Designing a minibinder for Psittacicella arsenate reductase

The binder covers a largely basic surface of this arsenate reductase, where lysines and arginines from helices and loops surround a small patch of threonines and a leucine. Structures and effects alike come from a computer model's assessment of the interface, not from measurement.

Target sequence: MTESITVYGIKTCTTVRLHIKVLKEQGFNVDFHDYLSQGVDKDKFTQALQDLGWDQVINLRARNFATLGAEAKEYFKQLAQTKNHEFDEKGFALVQEQPRIIKRPLVERNGHFQLN

Starting binder, 63 residues in three helices: EISLSEMLRYFKQLGEEYMDDEFEDDFEEFEADFEQGKLDEELAEEVYEDFKEMFEEKLRKKQ

A model of the two together, with the target as the first chain:
């Protein structure tokens, strides 16, 4: 296989690193996007929301989510409970401040996002 | 010659004074995966070096 895949996550996360290794072993050309060093790209995040929705993109059970302020947590819970797939400026700004709340890995194939 | 296990122990002790909870959680997951044999030694060394670089960068920002 010569298909290219981009994996999004954090470079010190072993779950992400193992996923990349498995994909490379399967023959894919794998690119990696590290949120902490490269930031969260607006256009790519918008596509991830369109494909998956806020409820699948944000890890509501993560410790990093639990440490958010009460207003931020409630805002994300409303976006997730309504299964919103639309870009939201306030939600995106919060994600840029705390990218560790994004589920990892996110996998981009053929211009579309999936959770693995 | 220091083993990877000994390096992890020293880094963890150092980090408890200077690291935030998020960094510690990521490191604990890494340590557990290594001890369970999920990571080969080469990958484990790569991940360790990434942790070390991030920690050193945090120390520079406090200066």
């Amino acid at each position: 296989m010569t298909e290219s895949i981009t994996v999004y996550g954090i470079k010190t996360c072993t779950t992400v690193r193992l996923h990349i290794k498995v994909l490379k072993e399967q023959g894919f050309n794998v690119d990696f996007h590290d949120y902490l060093s490269q930031g969260v790209d607006k256009d790519k995040f918008t596509q991830a929301l369109q494909d998956l929705g806020w409820d699948q993109v944000i890890n509501l059970r993560a410790r990093n989510f639990a440490t958010l302020g009460a207003e931020a947590k409630e805002y994300f819970k409303q976006l997730a409970q309504t299964k919103n797939h639309e870009f939201d400026e306030k939600g995106f700004a919060l994600v840029q401040e705390q990218p560790r709340i994004i589920k990892r890995p996110l996998v981009e194939r053929n211009g579309h996002f999936q959770l693995n | 010659e220091i083993s990877l296990s000994e390096m992890l122990r020293y880094f963890k002790q150092l980090g408890e004074e200077y690291m935030d909870d998020e960094f510690e959680d990521d490191f604990e997951e890494f340590e557990a995966d290594f001890e369970q044999g999920k990571l080969d030694e080469e990958l484990a060394e790569e991940v360790y070096e990434d942790f070390k670089e991030m920690f050193e960068e945090k120390l520079r920002k406090k200066q």

Residues below belong to the binder unless marked as the target's. The starting design is the initial running best, and each variant is made from and compared with the running best.

What follows from Phe30→Thr + Phe51→Ser, when these rings rest against target Thr14 and Thr12, respectively? The result is a large predicted loss, with no reliable binding pose. Small polar side chains probably cannot replace the rings' packing, either against the target or within the binder.

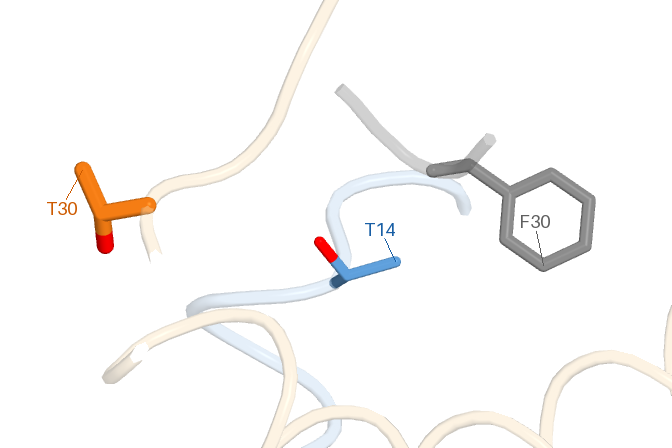
Phe30→Thr near target Thr14, overlaid on the earlier pose, with the old side chain gray, the new one orange and target residues blue. Dashes in these pictures mark polar contacts in a single prediction; the text goes by what most predictions agree on, which may be fewer bonds.

How does Leu39→Thr + Glu46→Gly fare? Leu39, in a loop, lies against target Thr14 and Leu18, while Glu46, in helix 3, forms a salt bridge with target Arg17. Predicted affinity falls steeply, and the model cannot place the binder with confidence. Lost nonpolar contact, a lost charge pair and glycine's tendency to loosen helices could all contribute.

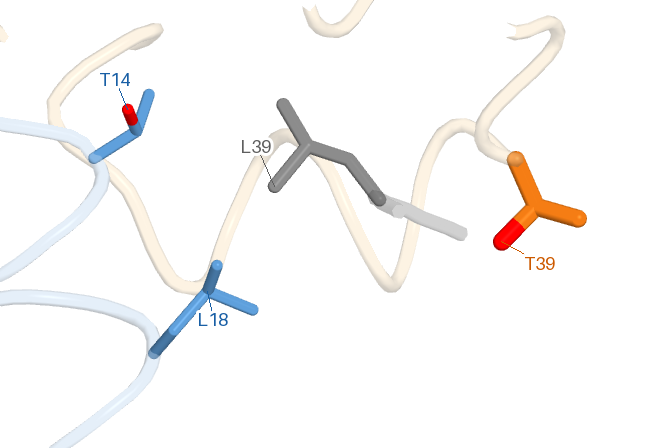
Leu39→Thr near target Thr14 and Leu18, overlaid on the earlier pose.

What about Glu1→His + Glu22→Asp + Leu39→Ile? Glu1 has no lasting target contact, Glu22 in helix 2 hydrogen-bonds to target Asn64 and Gln98 and pairs with target Arg100, and Leu39 meets target Thr14 and Leu18. The combination is predicted to be helpful and becomes the running best. Asp22 and Ile39 keep those partners, and Val47 gains target Thr12, but several polar contacts elsewhere disappear. The contacts do not clearly explain the gain.

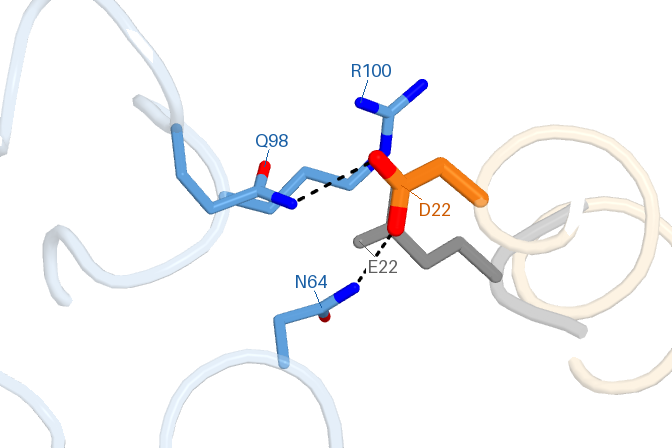
Glu22→Asp with target Asn64, Gln98 and Arg100.

What does Asp33→His + Val47→Leu do, given that Asp33 hydrogen-bonds to target Thr14 and Val47 touches target Thr12 and Arg17? Predicted affinity rises, and both changes are carried forward. His33 spreads across target Thr14, Thr15 and Leu18, and Leu47 stays against target Arg17. Asp21 now reaches target Arg63, and Asp26 hydrogen-bonds to target Thr12. A ring may cover the uncharged patch better than a carboxylate, though neither change is tested alone.

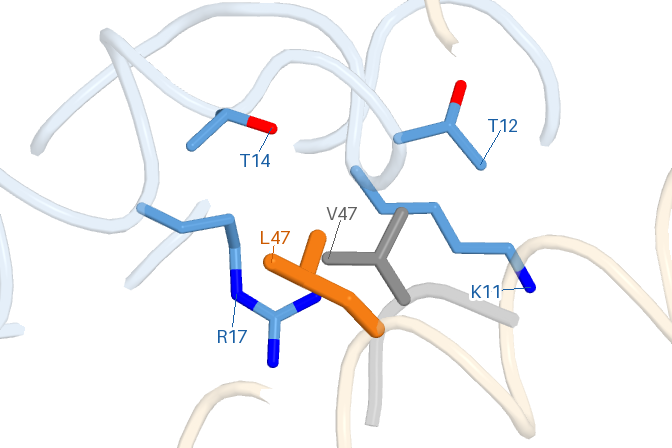
Val47→Leu with target Lys11, Thr12, Thr14 and Arg17.

What happens with Asp25→Asn + Glu29→Met? Asp25 forms a salt bridge with target Arg63, and Glu29 hydrogen-bonds to the side chain and backbone of target Thr15. The pair is predicted to be very damaging, leaving no dependable pose. Asparagine lacks the charge and methionine accepts hydrogen bonds poorly, so helix 2 probably loses its hold at both places.

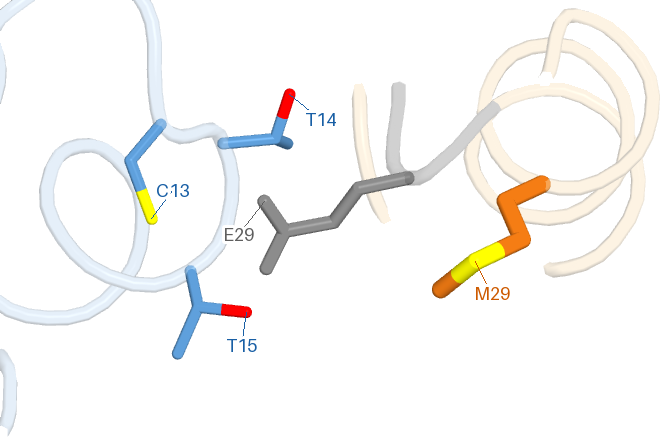
Glu29→Met near target Cys13, Thr14 and Thr15, overlaid on the earlier pose.

Where does Leu14→Met + Tyr18→Leu lead, when neither helix 1 residue steadily touches the target? It brings a predicted gain and becomes the running best. The new side chains also stay clear of the target, and Glu29 even sheds some contacts. The interface offers no explanation, although helix 1 might now support the other helices better.

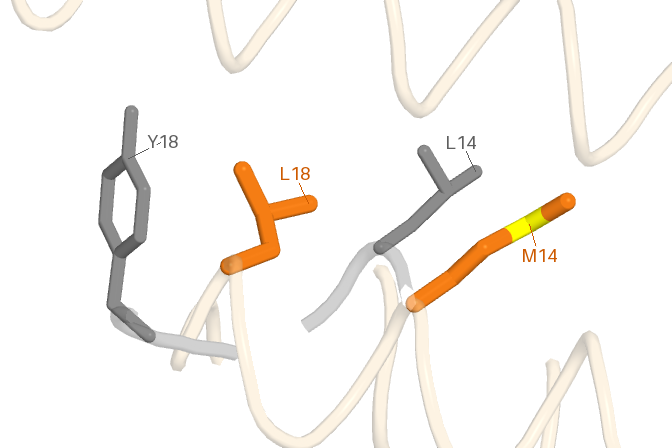
Leu14→Met + Tyr18→Leu, with the old binder overlaid on the new pose and no target residue near enough to draw.

What is the effect of Asp21→Glu + Asp22→Glu + Leu43→Glu? Asp21 pairs with target Arg63, Asp22 with target Arg63 and Arg100, and Leu43 leans on target Leu18. The predicted loss is large. Glu21 keeps its salt bridge, but Glu22 no longer reaches target Arg63. Glu43 pairs with target Lys21, which Asp40 releases. The variant seems to give up nonpolar packing merely to swap one salt bridge for another.

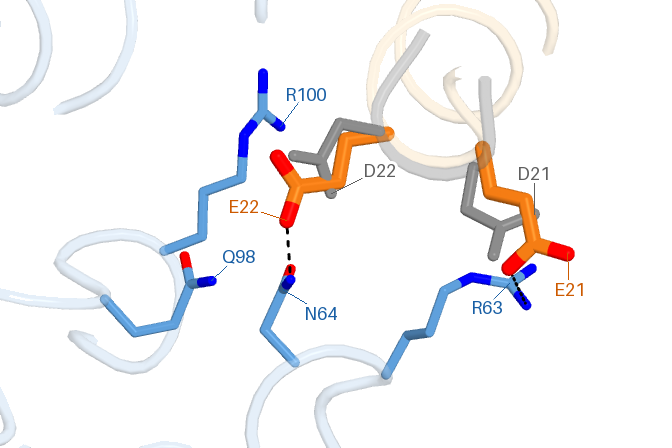
Asp22→Glu + Asp21→Glu with target Arg63, Asn64, Gln98 and Arg100.

How does the design respond to Glu29→Asp + Met54→Thr? Glu29 hydrogen-bonds to target Thr15 and the backbone of target Thr14, and Met54 in helix 3 covers target Thr12. Together they are predicted to be harmful. Asp29 preserves the hydrogen bonds, whereas Thr54 only grazes target Lys11 and Thr12. Methionine's lost reach is the likelier cause.

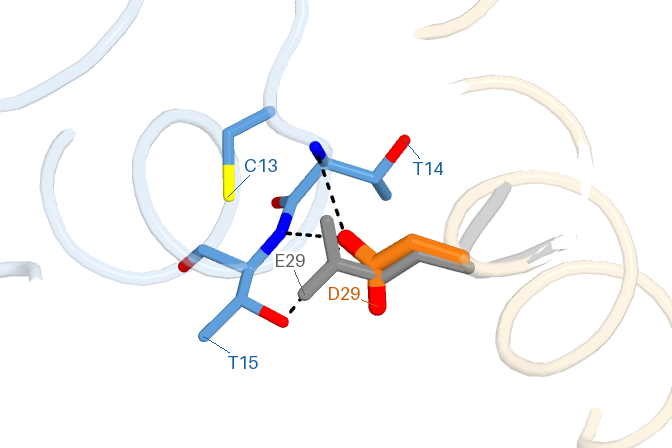
Glu29→Asp with target Cys13, Thr14 and Thr15.

What comes of Asp22→Trp + Glu29→Leu + His33→Leu? Asp22 links target Arg63, Asn64 and Arg100, while Glu29 and His33 both hydrogen-bond to target Thr15. Predicted affinity drops sharply, and no trustworthy pose emerges. None of the replacements can accept a side-chain hydrogen bond, which probably leaves the target's polar groups without partners.

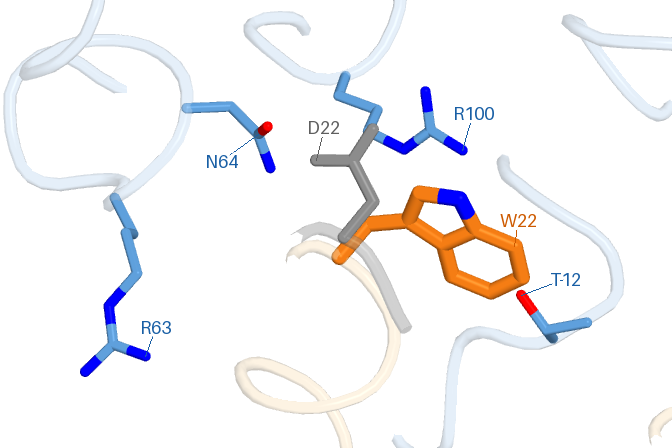
Asp22→Trp with target Thr12, Arg63, Asn64 and Arg100.

What does Asp25→Glu + Glu46→Gln + Asp50→Glu bring, when Asp25 pairs with target Arg63 and the other two with target Arg17? A predicted loss follows. Glu50 keeps its salt bridge, but neutral Gln46 hardly meets the arginine. Glu25 hydrogen-bonds to target Asn64, while target Arg63 trades Asp21, Asp22 and Asp25 for Glu24 and Glu28 as charge partners. Either this rearrangement or the missing charge at 46 could be responsible.

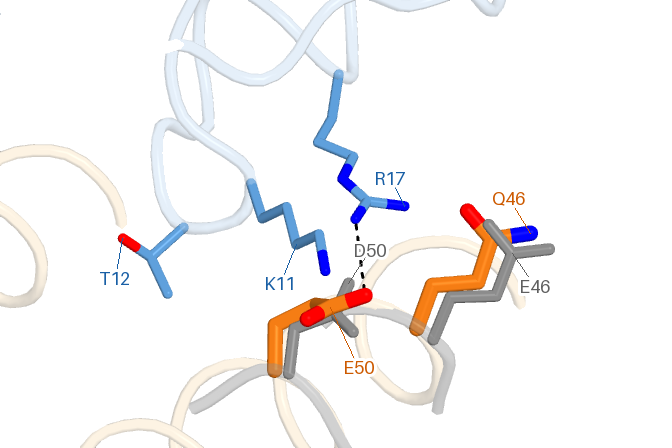
Asp50→Glu + Glu46→Gln with target Lys11, Thr12 and Arg17.

How about Asp22→Ala + Asp26→Asn + Glu29→Val? Both aspartates pair with target Arg100, Asp26 also hydrogen-bonds to target Thr12, and Glu29 holds target Thr14 and Thr15. The set is predicted to be severely harmful, and the binder's placement becomes uncertain. Stripping these carboxylates from helix 2 probably undoes its match to the basic surface.

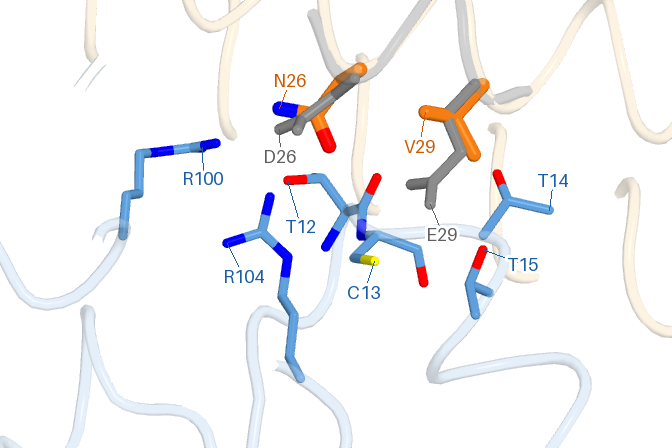
Asp26→Asn + Glu29→Val near target Thr12, Thr14, Thr15, Arg100 and Arg104, overlaid on the earlier pose.

What results from Asp26→Tyr + His33→Phe + Asp40→His? Asp26 engages target Thr12 and Arg100, His33 sits on the threonine and leucine patch, and Asp40 pairs with target Lys21. There is a large predicted loss. The binder adopts a different pose, with Tyr26 on that patch, Phe33 against target Leu18, His19 and Val22, and His40 bonded to target Glu25. The lost polar contacts may have been what held the helices in register.

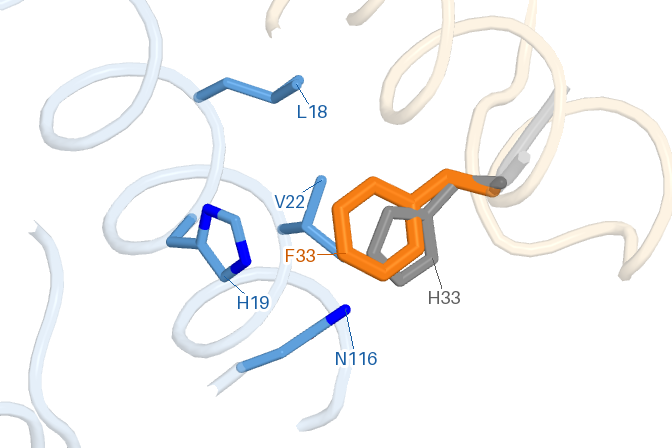
His33→Phe with target Leu18, His19, Val22 and Asn116, the old binder overlaid on the new pose.

What does Glu29→Asp + Asp50→Ala yield? Glu29 bonds to target Thr14 and Thr15, while Asp50 touches target Lys11 and pairs with target Arg17. The pair is predicted to be tolerated, with no real gain, so the running best stands. Asp29 keeps the hydrogen bonds, and Ala50 nestles against target Lys11 and Thr12. The charge at 50 appears dispensable, perhaps because Glu46 still serves the arginine.

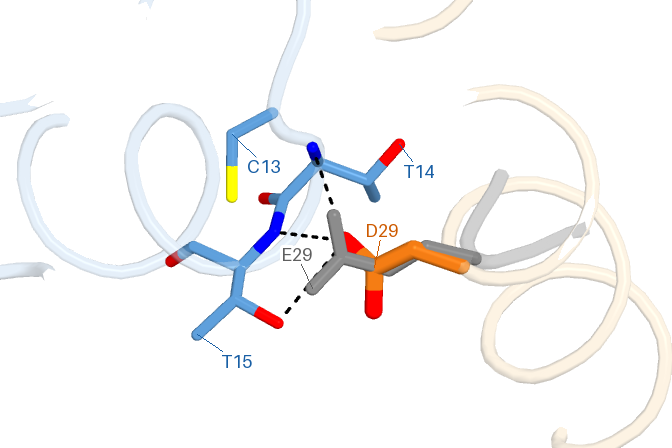
Glu29→Asp beside target Cys13, Thr14 and Thr15.

What happens after Tyr10→Arg + Lys62→Gln, in helices 1 and 3, where neither residue has a steady target contact? Predicted affinity falls a long way, and the model settles on no credible pose. Direct contacts cannot account for this. Tyr10 may help hold the binder's fold together, but the pair does not establish that.

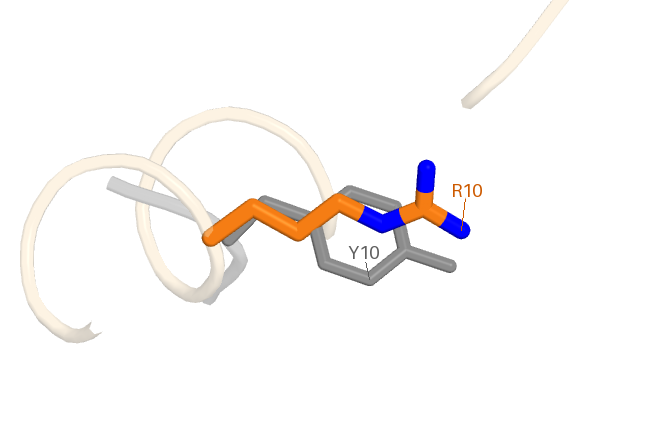
Tyr10→Arg overlaid on the earlier pose, with no target residue near enough to draw.

How does Leu8→Phe + Glu29→Asp compare, with Leu8 off the interface and Glu29 bonded to target Thr14 and Thr15? It is predicted to be harmless but no improvement, and is not kept. Phe8 stays off the target, and Asp29 again maintains the hydrogen bonds. Either acid seems to suit position 29, which strengthens the suspicion against Met54→Thr.

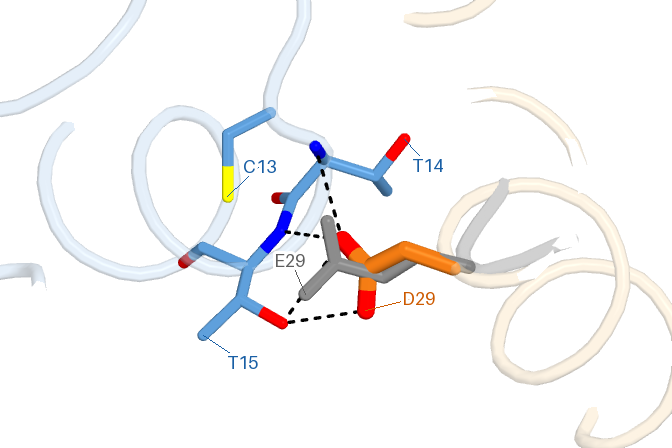
Glu29→Asp next to target Cys13, Thr14 and Thr15.

What is the outcome of Asp25→Ala + Glu29→Gln, when Asp25 pairs with target Arg63 and Glu29 bonds to target Thr14 and Thr15? These changes are predicted to be strongly damaging. Ala25 scarcely reaches the arginine, though Gln29 retains the hydrogen bonds. The lost salt bridge is a likely cause, but a neutral amide may also hold the threonines less firmly than a carboxylate.

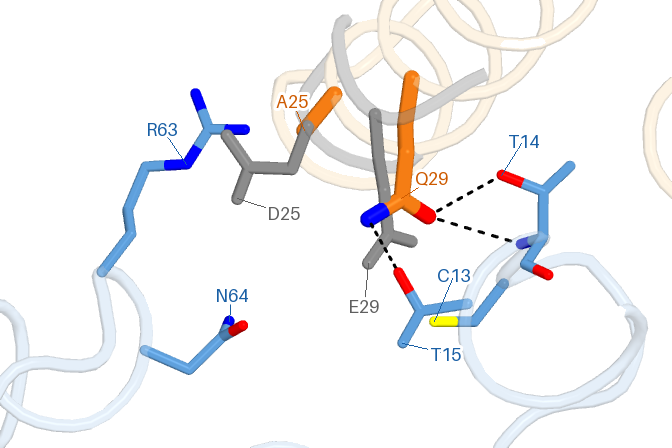
Glu29→Gln + Asp25→Ala with target Cys13, Thr14, Thr15, Arg63 and Asn64.

What about Asp21→Ser + Asp25→Tyr, where both aspartates form salt bridges with target Arg63? The predicted loss is heavy, and no convincing pose remains. Neither replacement is charged, and tyrosine adds bulk, so the acidic cluster around that arginine probably breaks down.

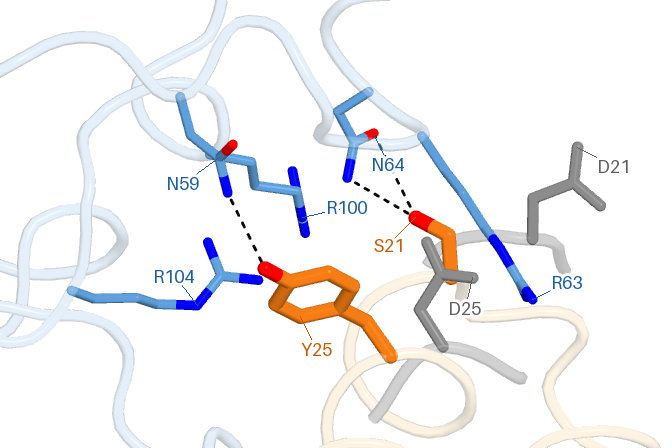
Asp21→Ser + Asp25→Tyr near target Arg63, Asn64, Arg100 and Arg104, overlaid on the earlier pose.

Where does Asp21→Glu + Glu46→His + Leu47→Phe leave the design? Asp21 pairs with target Arg63, Glu46 with target Arg17, and Leu47 lies against target Thr14 and Arg17. Predicted affinity declines greatly. Glu21 keeps its salt bridge and Phe47 extends to target Thr12 and Cys13, but His46 loses steady contact. The extra aromatic packing may crowd the site or fail to repay the lost charge pair.

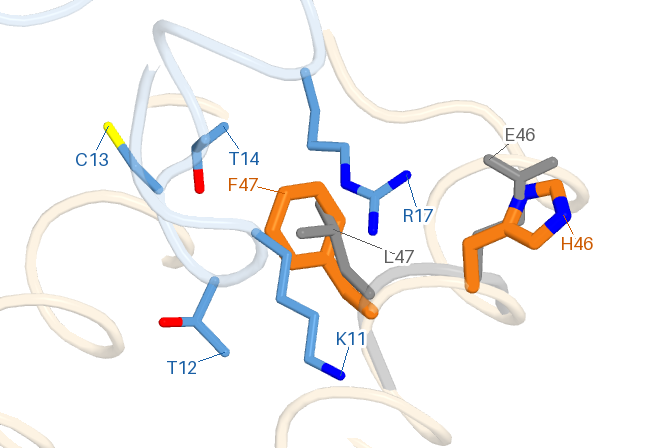
Leu47→Phe + Glu46→His with target Lys11, Thr12, Cys13, Thr14 and Arg17.

What follows from Asp21→Glu + Met54→Thr, given Asp21's salt bridge to target Arg63 and Met54's contact with target Thr12? The combination is predicted to be harmful. Glu21 retains the bridge, while Thr54 again only brushes the target. Both variants with Thr54 lose ground, suggesting that this position needs a longer nonpolar side chain, though a cost from Glu21 cannot be excluded.

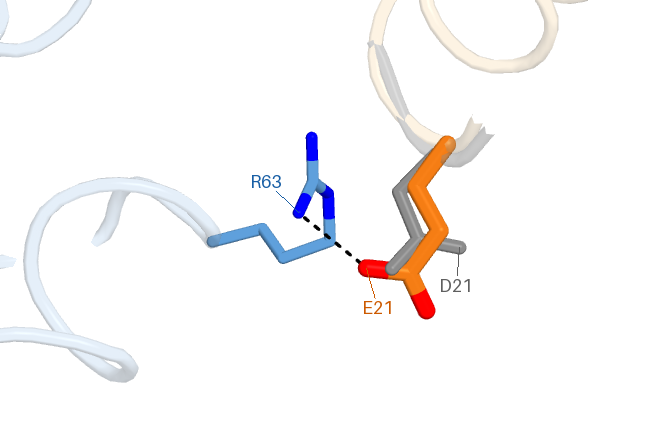
Asp21→Glu with target Arg63.

The best design overall carries Glu1→His + Leu14→Met + Tyr18→Leu + Glu22→Asp + Asp33→His + Leu39→Ile + Val47→Leu. It shows a large predicted gain over the start, and its interface is modelled with confidence.

Final sequence: HISLSEMLRYFKQMGEELMDDDFEDDFEEFEAHFEQGKIDEELAEELYEDFKEMFEEKLRKKQ

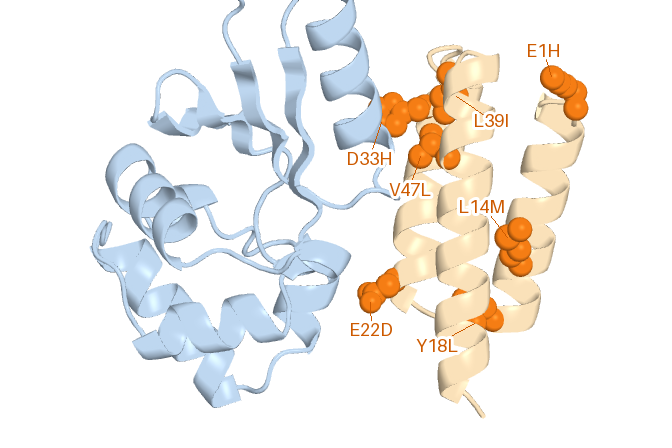
The final complex, with the target pale blue, the binder pale orange and side chains that differ from the start as orange spheres.

For this target, the predictions favor an acidic face on helix 2: aspartates at 21, 22, 25 and 26 facing target Arg63 and Arg100, and either acid at 29 for target Thr14 and Thr15. They also favor Asp40 opposite target Lys21 and Glu46 opposite target Arg17, while position 50 can do without its charge. Target Thr12, Thr14 and Leu18 appear best covered by His33, which also hydrogen-bonds to target Thr15, and by nonpolar Ile39, Leu43, Leu47, Phe51 and Met54. Because the changes came in groups, these individual preferences remain inferences. The predictions argue against neutralizing the helix 2 acids or Glu46, putting bulky aromatics in place of those helix 2 acids, swapping Phe30 or the nonpolar contacts for small polar residues, and assuming that positions away from the interface are free to change.